Mutating a minibinder against a UBN2 domain-containing protein

The target is a UBN2 domain-containing protein from rosids.

Target sequence: MKTLLLAEGLWSIVDKGFSEPADGVELSDEQKRVLETNRINDAKALSKIQNAVSHAIFPRIMGATKAKEAWEILQQEFQGSIKEIAIKLQNLRREFENLKMKDSESMKDYFSRVIDVVNHIKTYGENITDQRIVEKILISLPEKYEYIVAAIEESKYLSSLSMHN

Starting binder sequence: MSKKEKKKELDRILDAMPDEALREYRKSSDDDDDDDDDDDERRAKIRRILARYLYDYLRVLRQ

Every structure and outcome below is a computed prediction, and none comes from a laboratory measurement.

The first mutant is R43K/R47M/Y55E, all in the binder's second helix. R43 grazes the target's E153, R47 grazes its L138 and I139, and Y55 rests against its D130, Q131 and V134. The mutant is predicted to bind far worse than the starting design, and no reliable complex emerges. Replacing the tyrosine ring with a negative charge beside the target's D130 is a plausible cause, though the three mutations cannot be separated.

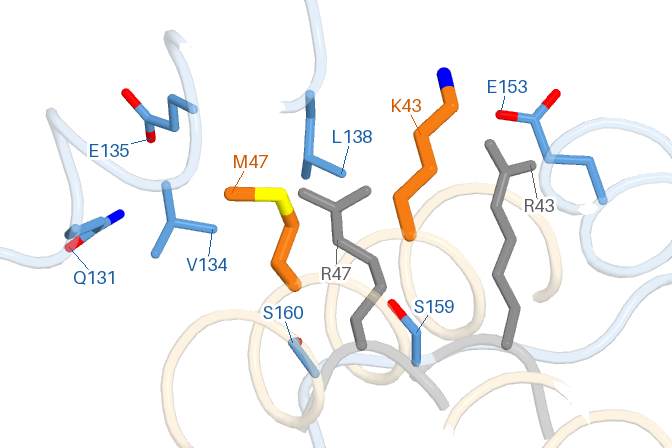
R47M and R43K are shown with target residues including L138 and E153, with old side chains in gray, new ones in orange and the target's residues in blue. In every panel, a dashed line is a polar contact in that particular model; the text counts only contacts that most of the models share.

L54A changes a second-helix leucine that lies against the target's hydrophobic F111, V134, I137 and L138. Predicted binding is better, and this becomes the best design so far. Alanine keeps F111 and V134, the binder shifts, and its L50 reaches the target's Y145. The smaller side chain may let the helix settle more comfortably, even though it touches less of the target itself.

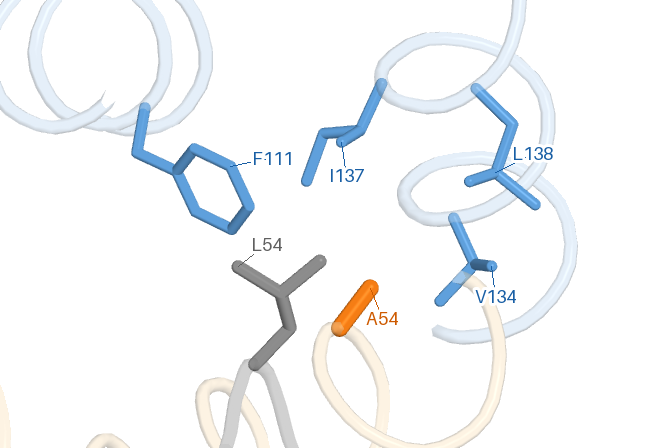
L54A is shown with the target's F111, V134, I137 and L138.

One turn back along the helix, L50I replaces the leucine now touching the target's Y145. This mutant is predicted to bind worse, so the leucine stays. The binder moves again, and I50 meets the target's L138 instead. Isoleucine is similarly hydrophobic but branches closer to the backbone, and in this setting the exchange of partners seems to be a poor one.

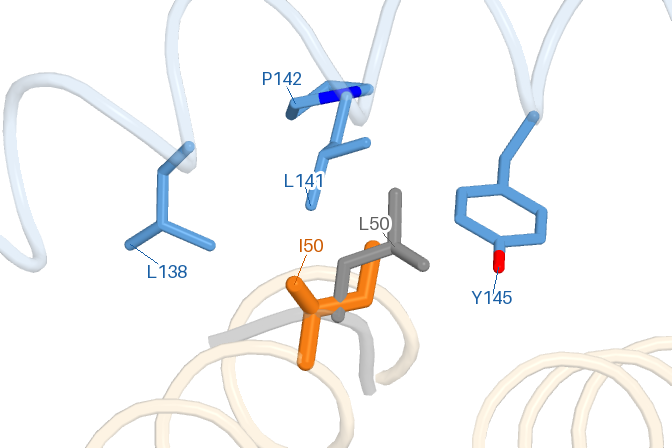
L50I is shown with the target's L138, L141, P142 and Y145.

In the first helix, L14Q alters a leucine nestled among the target's M107, K108 and F111. The prediction is for far worse binding, with no dependable placement of the binder. Glutamine's polar amide probably suits the greasy methionine and phenylalanine poorly, since burying it costs hydrogen bonds to water.

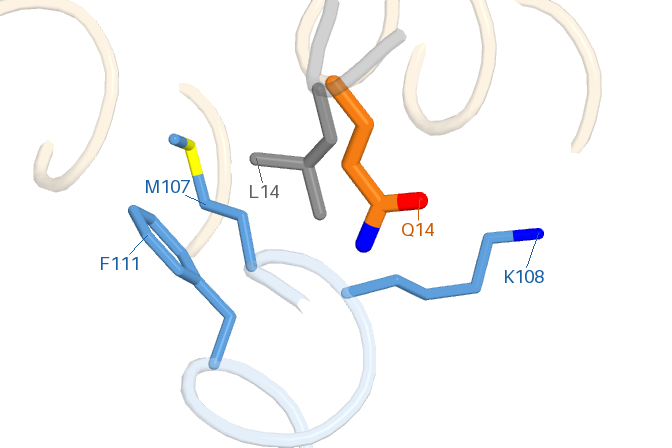
L14Q, laid onto the earlier design's pose, is shown with the target's M107, K108 and F111.

Y25H/L61P/R62N involves both helices. Y25 touches the target's V149, L61 touches its I115, and R62 forms a salt bridge with its D130. Binding is predicted to be far worse, and the model cannot settle on a complex. Proline tends to disrupt a helix, asparagine cannot form the salt bridge, and histidine offers less hydrophobic surface, so any of the three could contribute.

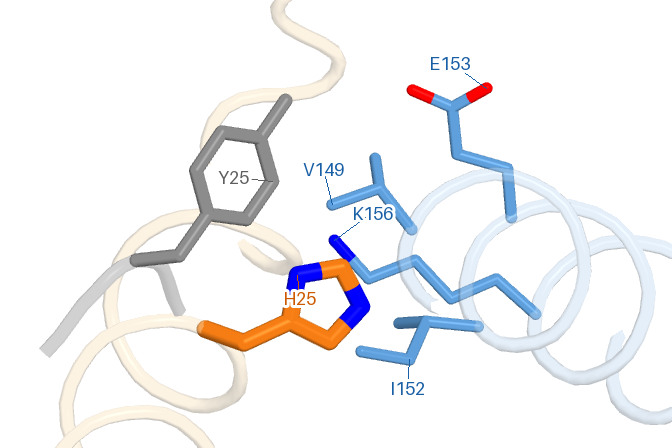
Y25H, laid onto the earlier design's pose, is shown with the target's V149, I152, E153 and K156.

R43S shortens a second-helix arginine that, in the best design so far, only brushes the target's E146. Predicted binding is essentially unchanged, and the mutation is not kept. Serine finds no consistent partner on the target, which suggests that the arginine contributes little in this arrangement.

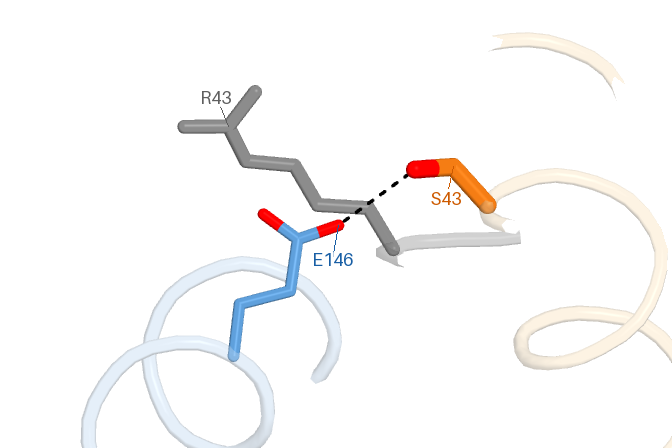
R43S is shown with the target's E146.

In P18W/R42N/Y55D, the first-helix proline lies against the target's Y145. On the second helix, R42 pairs with the target's E146, and Y55 covers its D130, Q131 and V134. The mutant is predicted to bind far worse and has no trustworthy bound structure. An acid at position 55 again accompanies a large loss, but added bulk at 18 or the missing salt bridge could also account for it.

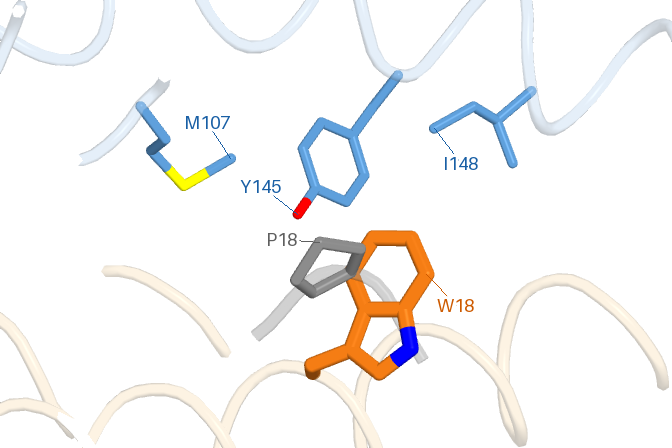
P18W, laid onto the earlier design's pose, is shown with the target's M107, Y145 and I148.

P18W/R43K/A54M changes the proline against the target's Y145, the arginine skimming its E146, and the alanine against its F111 and V134. Far worse binding is predicted, and the binder's position becomes uncertain. Methionine restores bulk where trimming helped, but P18W is shared with the previous mutant and may be enough to explain both results.

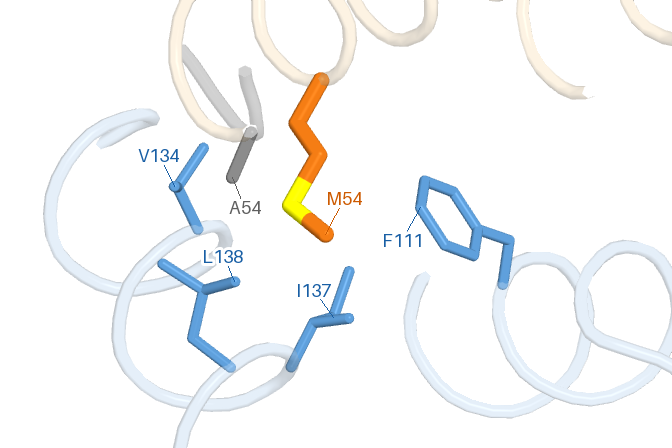
A54M is shown with the target's F111, V134, I137 and L138.

M17W enlarges a first-helix methionine in light contact with the target's M107, F111, L141 and Y145. It is predicted to bind worse than the best design so far. Tryptophan presses against the target's M107 and I148, but the binder's L50 loses Y145. The rigid ring seems to make its own contacts at the expense of the neighboring helix.

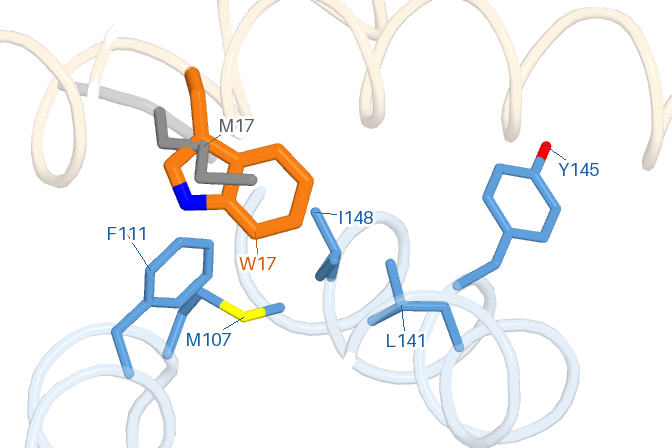
M17W is shown with the target's M107, F111, L141, Y145 and I148.

P18W now appears alone, replacing the compact proline beside the target's Y145. Predicted binding is far worse, with no convincing complex. The large ring probably does not fit here. Since this mutation is so damaging by itself, the two triple mutants containing it say little about their other mutations.

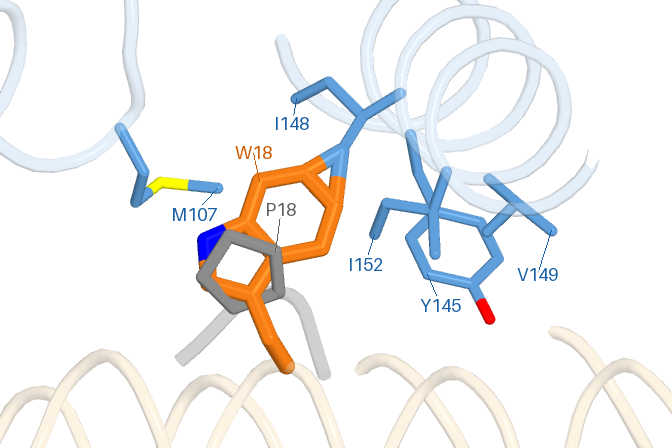
P18W is shown with the target's M107, Y145, I148, V149 and I152.

D11T/L22I/L61F makes two changes in the first helix and one in the second. D11 lies against the target's K108 and forms a salt bridge with it, L22 touches the target's I152, and L61 touches its I115. The combination is predicted to bind far worse. T11 has no lasting contact, whereas I22 reaches both I148 and I152, F61 keeps I115, and the binder's R47 gains the target's P142. The lost salt bridge is the most visible suspect, although it is not tested alone.

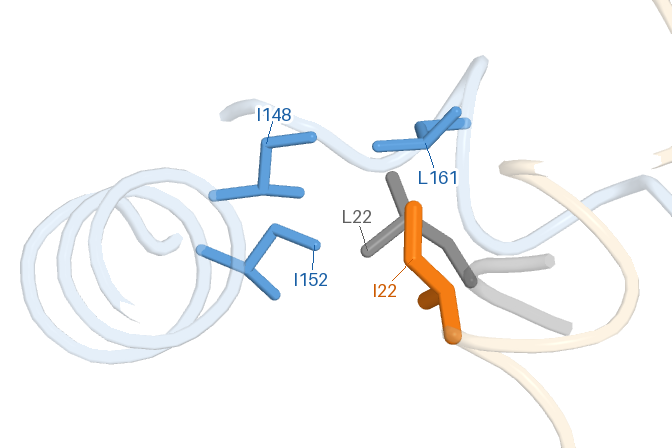
L22I is shown with the target's I148, I152 and L161.

P18D puts an aspartate in place of the proline next to the target's Y145. The mutant is predicted to bind better and, with L54A retained, becomes the best design so far. D18 makes a hydrogen bond to Y145, while the binder's L22 loses the target's I152. A short polar side chain seems to suit a place where tryptophan does not, and removing proline may also make the first helix more regular.

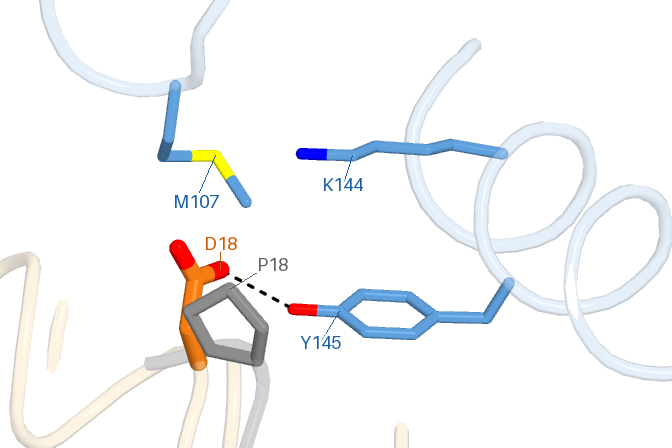
P18D is shown with the target's M107, K144 and Y145.

The next mutant is A21D/L50F/L58V. A21, in the first helix, touches the target's Y145. In the second helix, L50 touches the target's L138 and Y145, and L58 touches its D130 and I133. Predicted binding is far worse, and no bound arrangement is well supported. A charge against the tyrosine ring, extra bulk at 50 and a shorter reach at 58 are all possible causes.

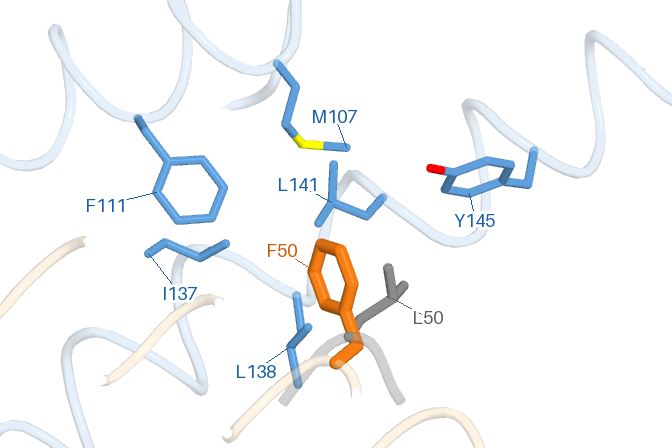
L50F, laid onto the earlier design's pose, is shown with target residues including L138, L141 and Y145.

L50F alone swaps the leucine against the target's L138 and Y145 for an aromatic ring. It is predicted to bind worse, a smaller loss than in the triple mutant. F50 reaches the target's M107, L141 and I148, the binder's R43 and I46 gain Y145, and its R47 gains L141. Meanwhile, the first helix loses L14's contact with M107, and both D18's hydrogen bond and A21's contact with Y145. The gains on one helix apparently do not repay the losses on the other.

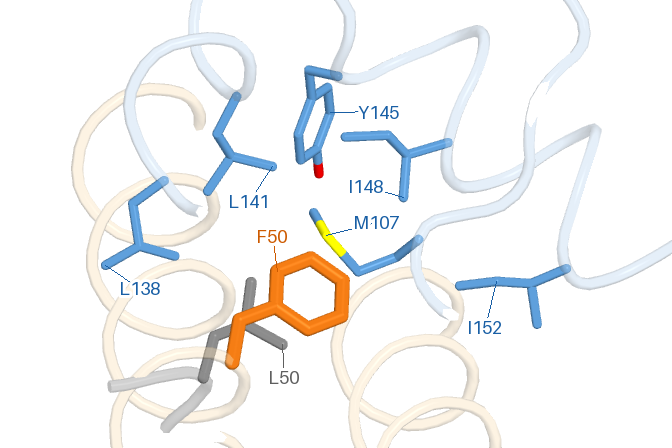
L50F is shown with target residues including M107, L138, L141, Y145 and I148.

D32G/R43Q/L50I combines one loop mutation with two in the second helix. D32 has no regular partner on the target, R43 by now forms a salt bridge with the target's E146, and L50 touches its L138 and Y145. The prediction is for better binding, and all three mutations are carried forward. G32 remains free of the target, Q43 lies against Y145 and hydrogen-bonds to the backbone of E143, and I50 meets M107, L138 and L141.

The binder also shifts. Its D18 moves to the target's I152, its L22 reaches E153, and its D19 forms a salt bridge with K156. The same three first-helix contacts disappear as with L50F, so their loss need not be harmful if others replace them. L50I was unfavorable earlier, before P18D, which suggests that its effect depends on the surrounding residues. No one mutation can take the credit here.

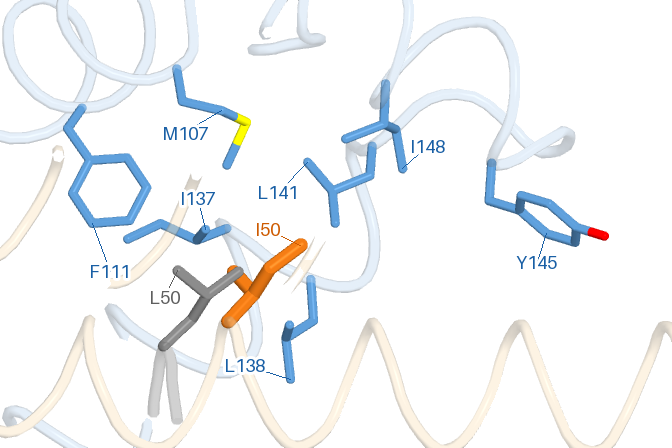
L50I is shown with target residues including M107, L138, L141 and Y145.

D11Q/Y25I/Y55L replaces the aspartate paired with the target's K108, the first-helix tyrosine against its Y145 and V149, and the second-helix tyrosine against its D130, Q131 and V134. This mutant is predicted to bind far worse, and the model gives no credible complex. It gives up a salt bridge and two broad aromatic surfaces at once, leaving the share of each unknown.

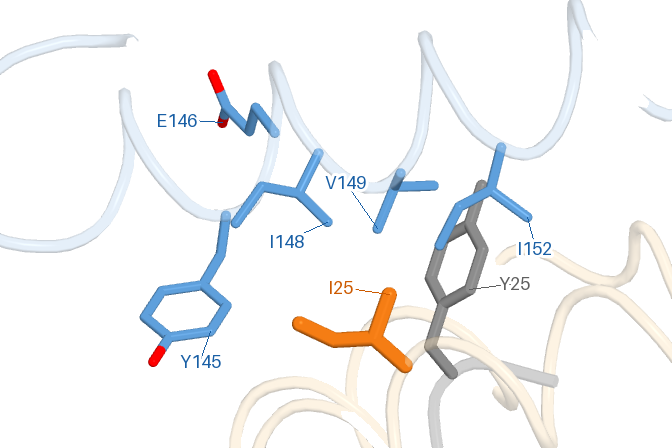
Y25I is shown with the target's Y145, E146, I148, V149 and I152.

D18F changes the aspartate that now lies against the target's I152. Far worse binding is predicted, with no secure position for the binder. Although phenylalanine would seem a natural partner for isoleucine, the result echoes P18W and suggests that this position lacks room for a large ring.

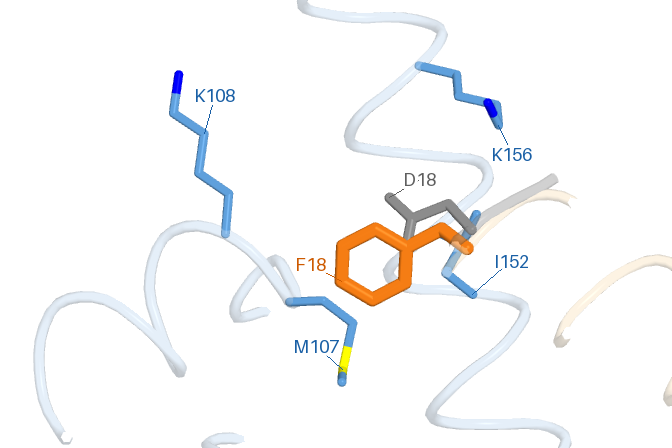
D18F, laid onto the earlier design's pose, is shown with the target's M107, K108, I152 and K156.

In L14Y/L22F/R47V, the first-helix L14 touches the target's K108 and F111, and L22 touches its E153. R47, in the second helix, hydrogen-bonds to the target's backbone at L138 and P142. Predicted binding is far worse, and the complex cannot be modelled with confidence. Valine's side chain cannot make those hydrogen bonds, and the two rings may crowd the interface, but the effects cannot be told apart.

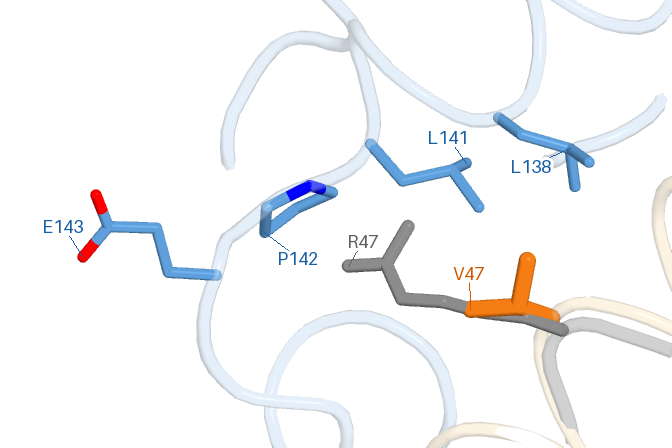
R47V, laid onto the earlier design's pose, is shown with the target's L138, L141, P142 and E143.

The best design overall is P18D/D32G/R43Q/L50I/A54. At position 54 it keeps the alanine introduced by L54A. It is predicted to bind far better than the starting design, and its interface is modelled with confidence.

Final binder sequence: MSKKEKKKELDRILDAMDDEALREYRKSSDDGDDDDDDDDERQAKIRRIIARYAYDYLRVLRQ

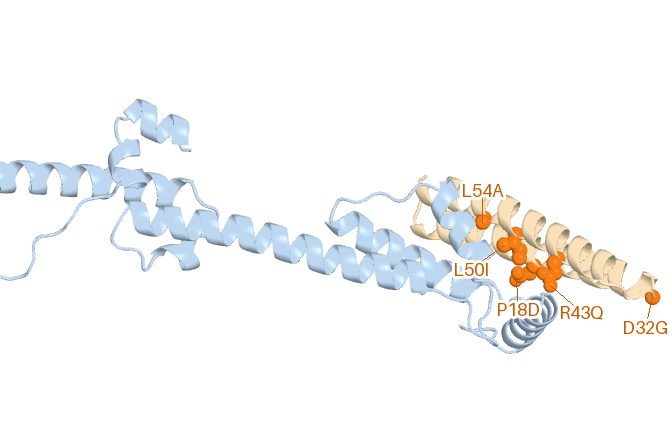
The whole final complex is shown with the target in pale blue, the binder in pale orange and the side chains that differ from the start as orange spheres.

For this target, the predictions favor a closely fitted hydrophobic center. The binder's L14, M17, I50, A51 and A54 together cover the target's M107, F111, V134, L138 and L141, while Y55, Y57, L58 and L61 extend the interface toward I115 and the stretch from D130 to V134. The clearest preferences are for leucine over glutamine at 14, methionine over tryptophan at 17, and alanine over leucine at 54. Position 50 suits an aliphatic side chain, with the choice of leucine or isoleucine depending on context, and position 18 suits a small one, with aspartate the best of those tried.

Around this center, the favored design gathers Y25, D39, R42, Q43 and I46 about the target's Y145, and uses Q43 and R47 to hydrogen-bond to the target's backbone. It also matches charges, with the binder's D11, D19, R26 and R62 facing the target's K108, K156, E153 and D130, respectively, although none of these pairs is tested alone. The predictions argue most directly against large aromatic rings at 17, 18 and 50 and a polar amide at 14. Replacing D11 or Y55, or putting proline at 61, also looks risky, but that evidence comes only from mutants with several changes.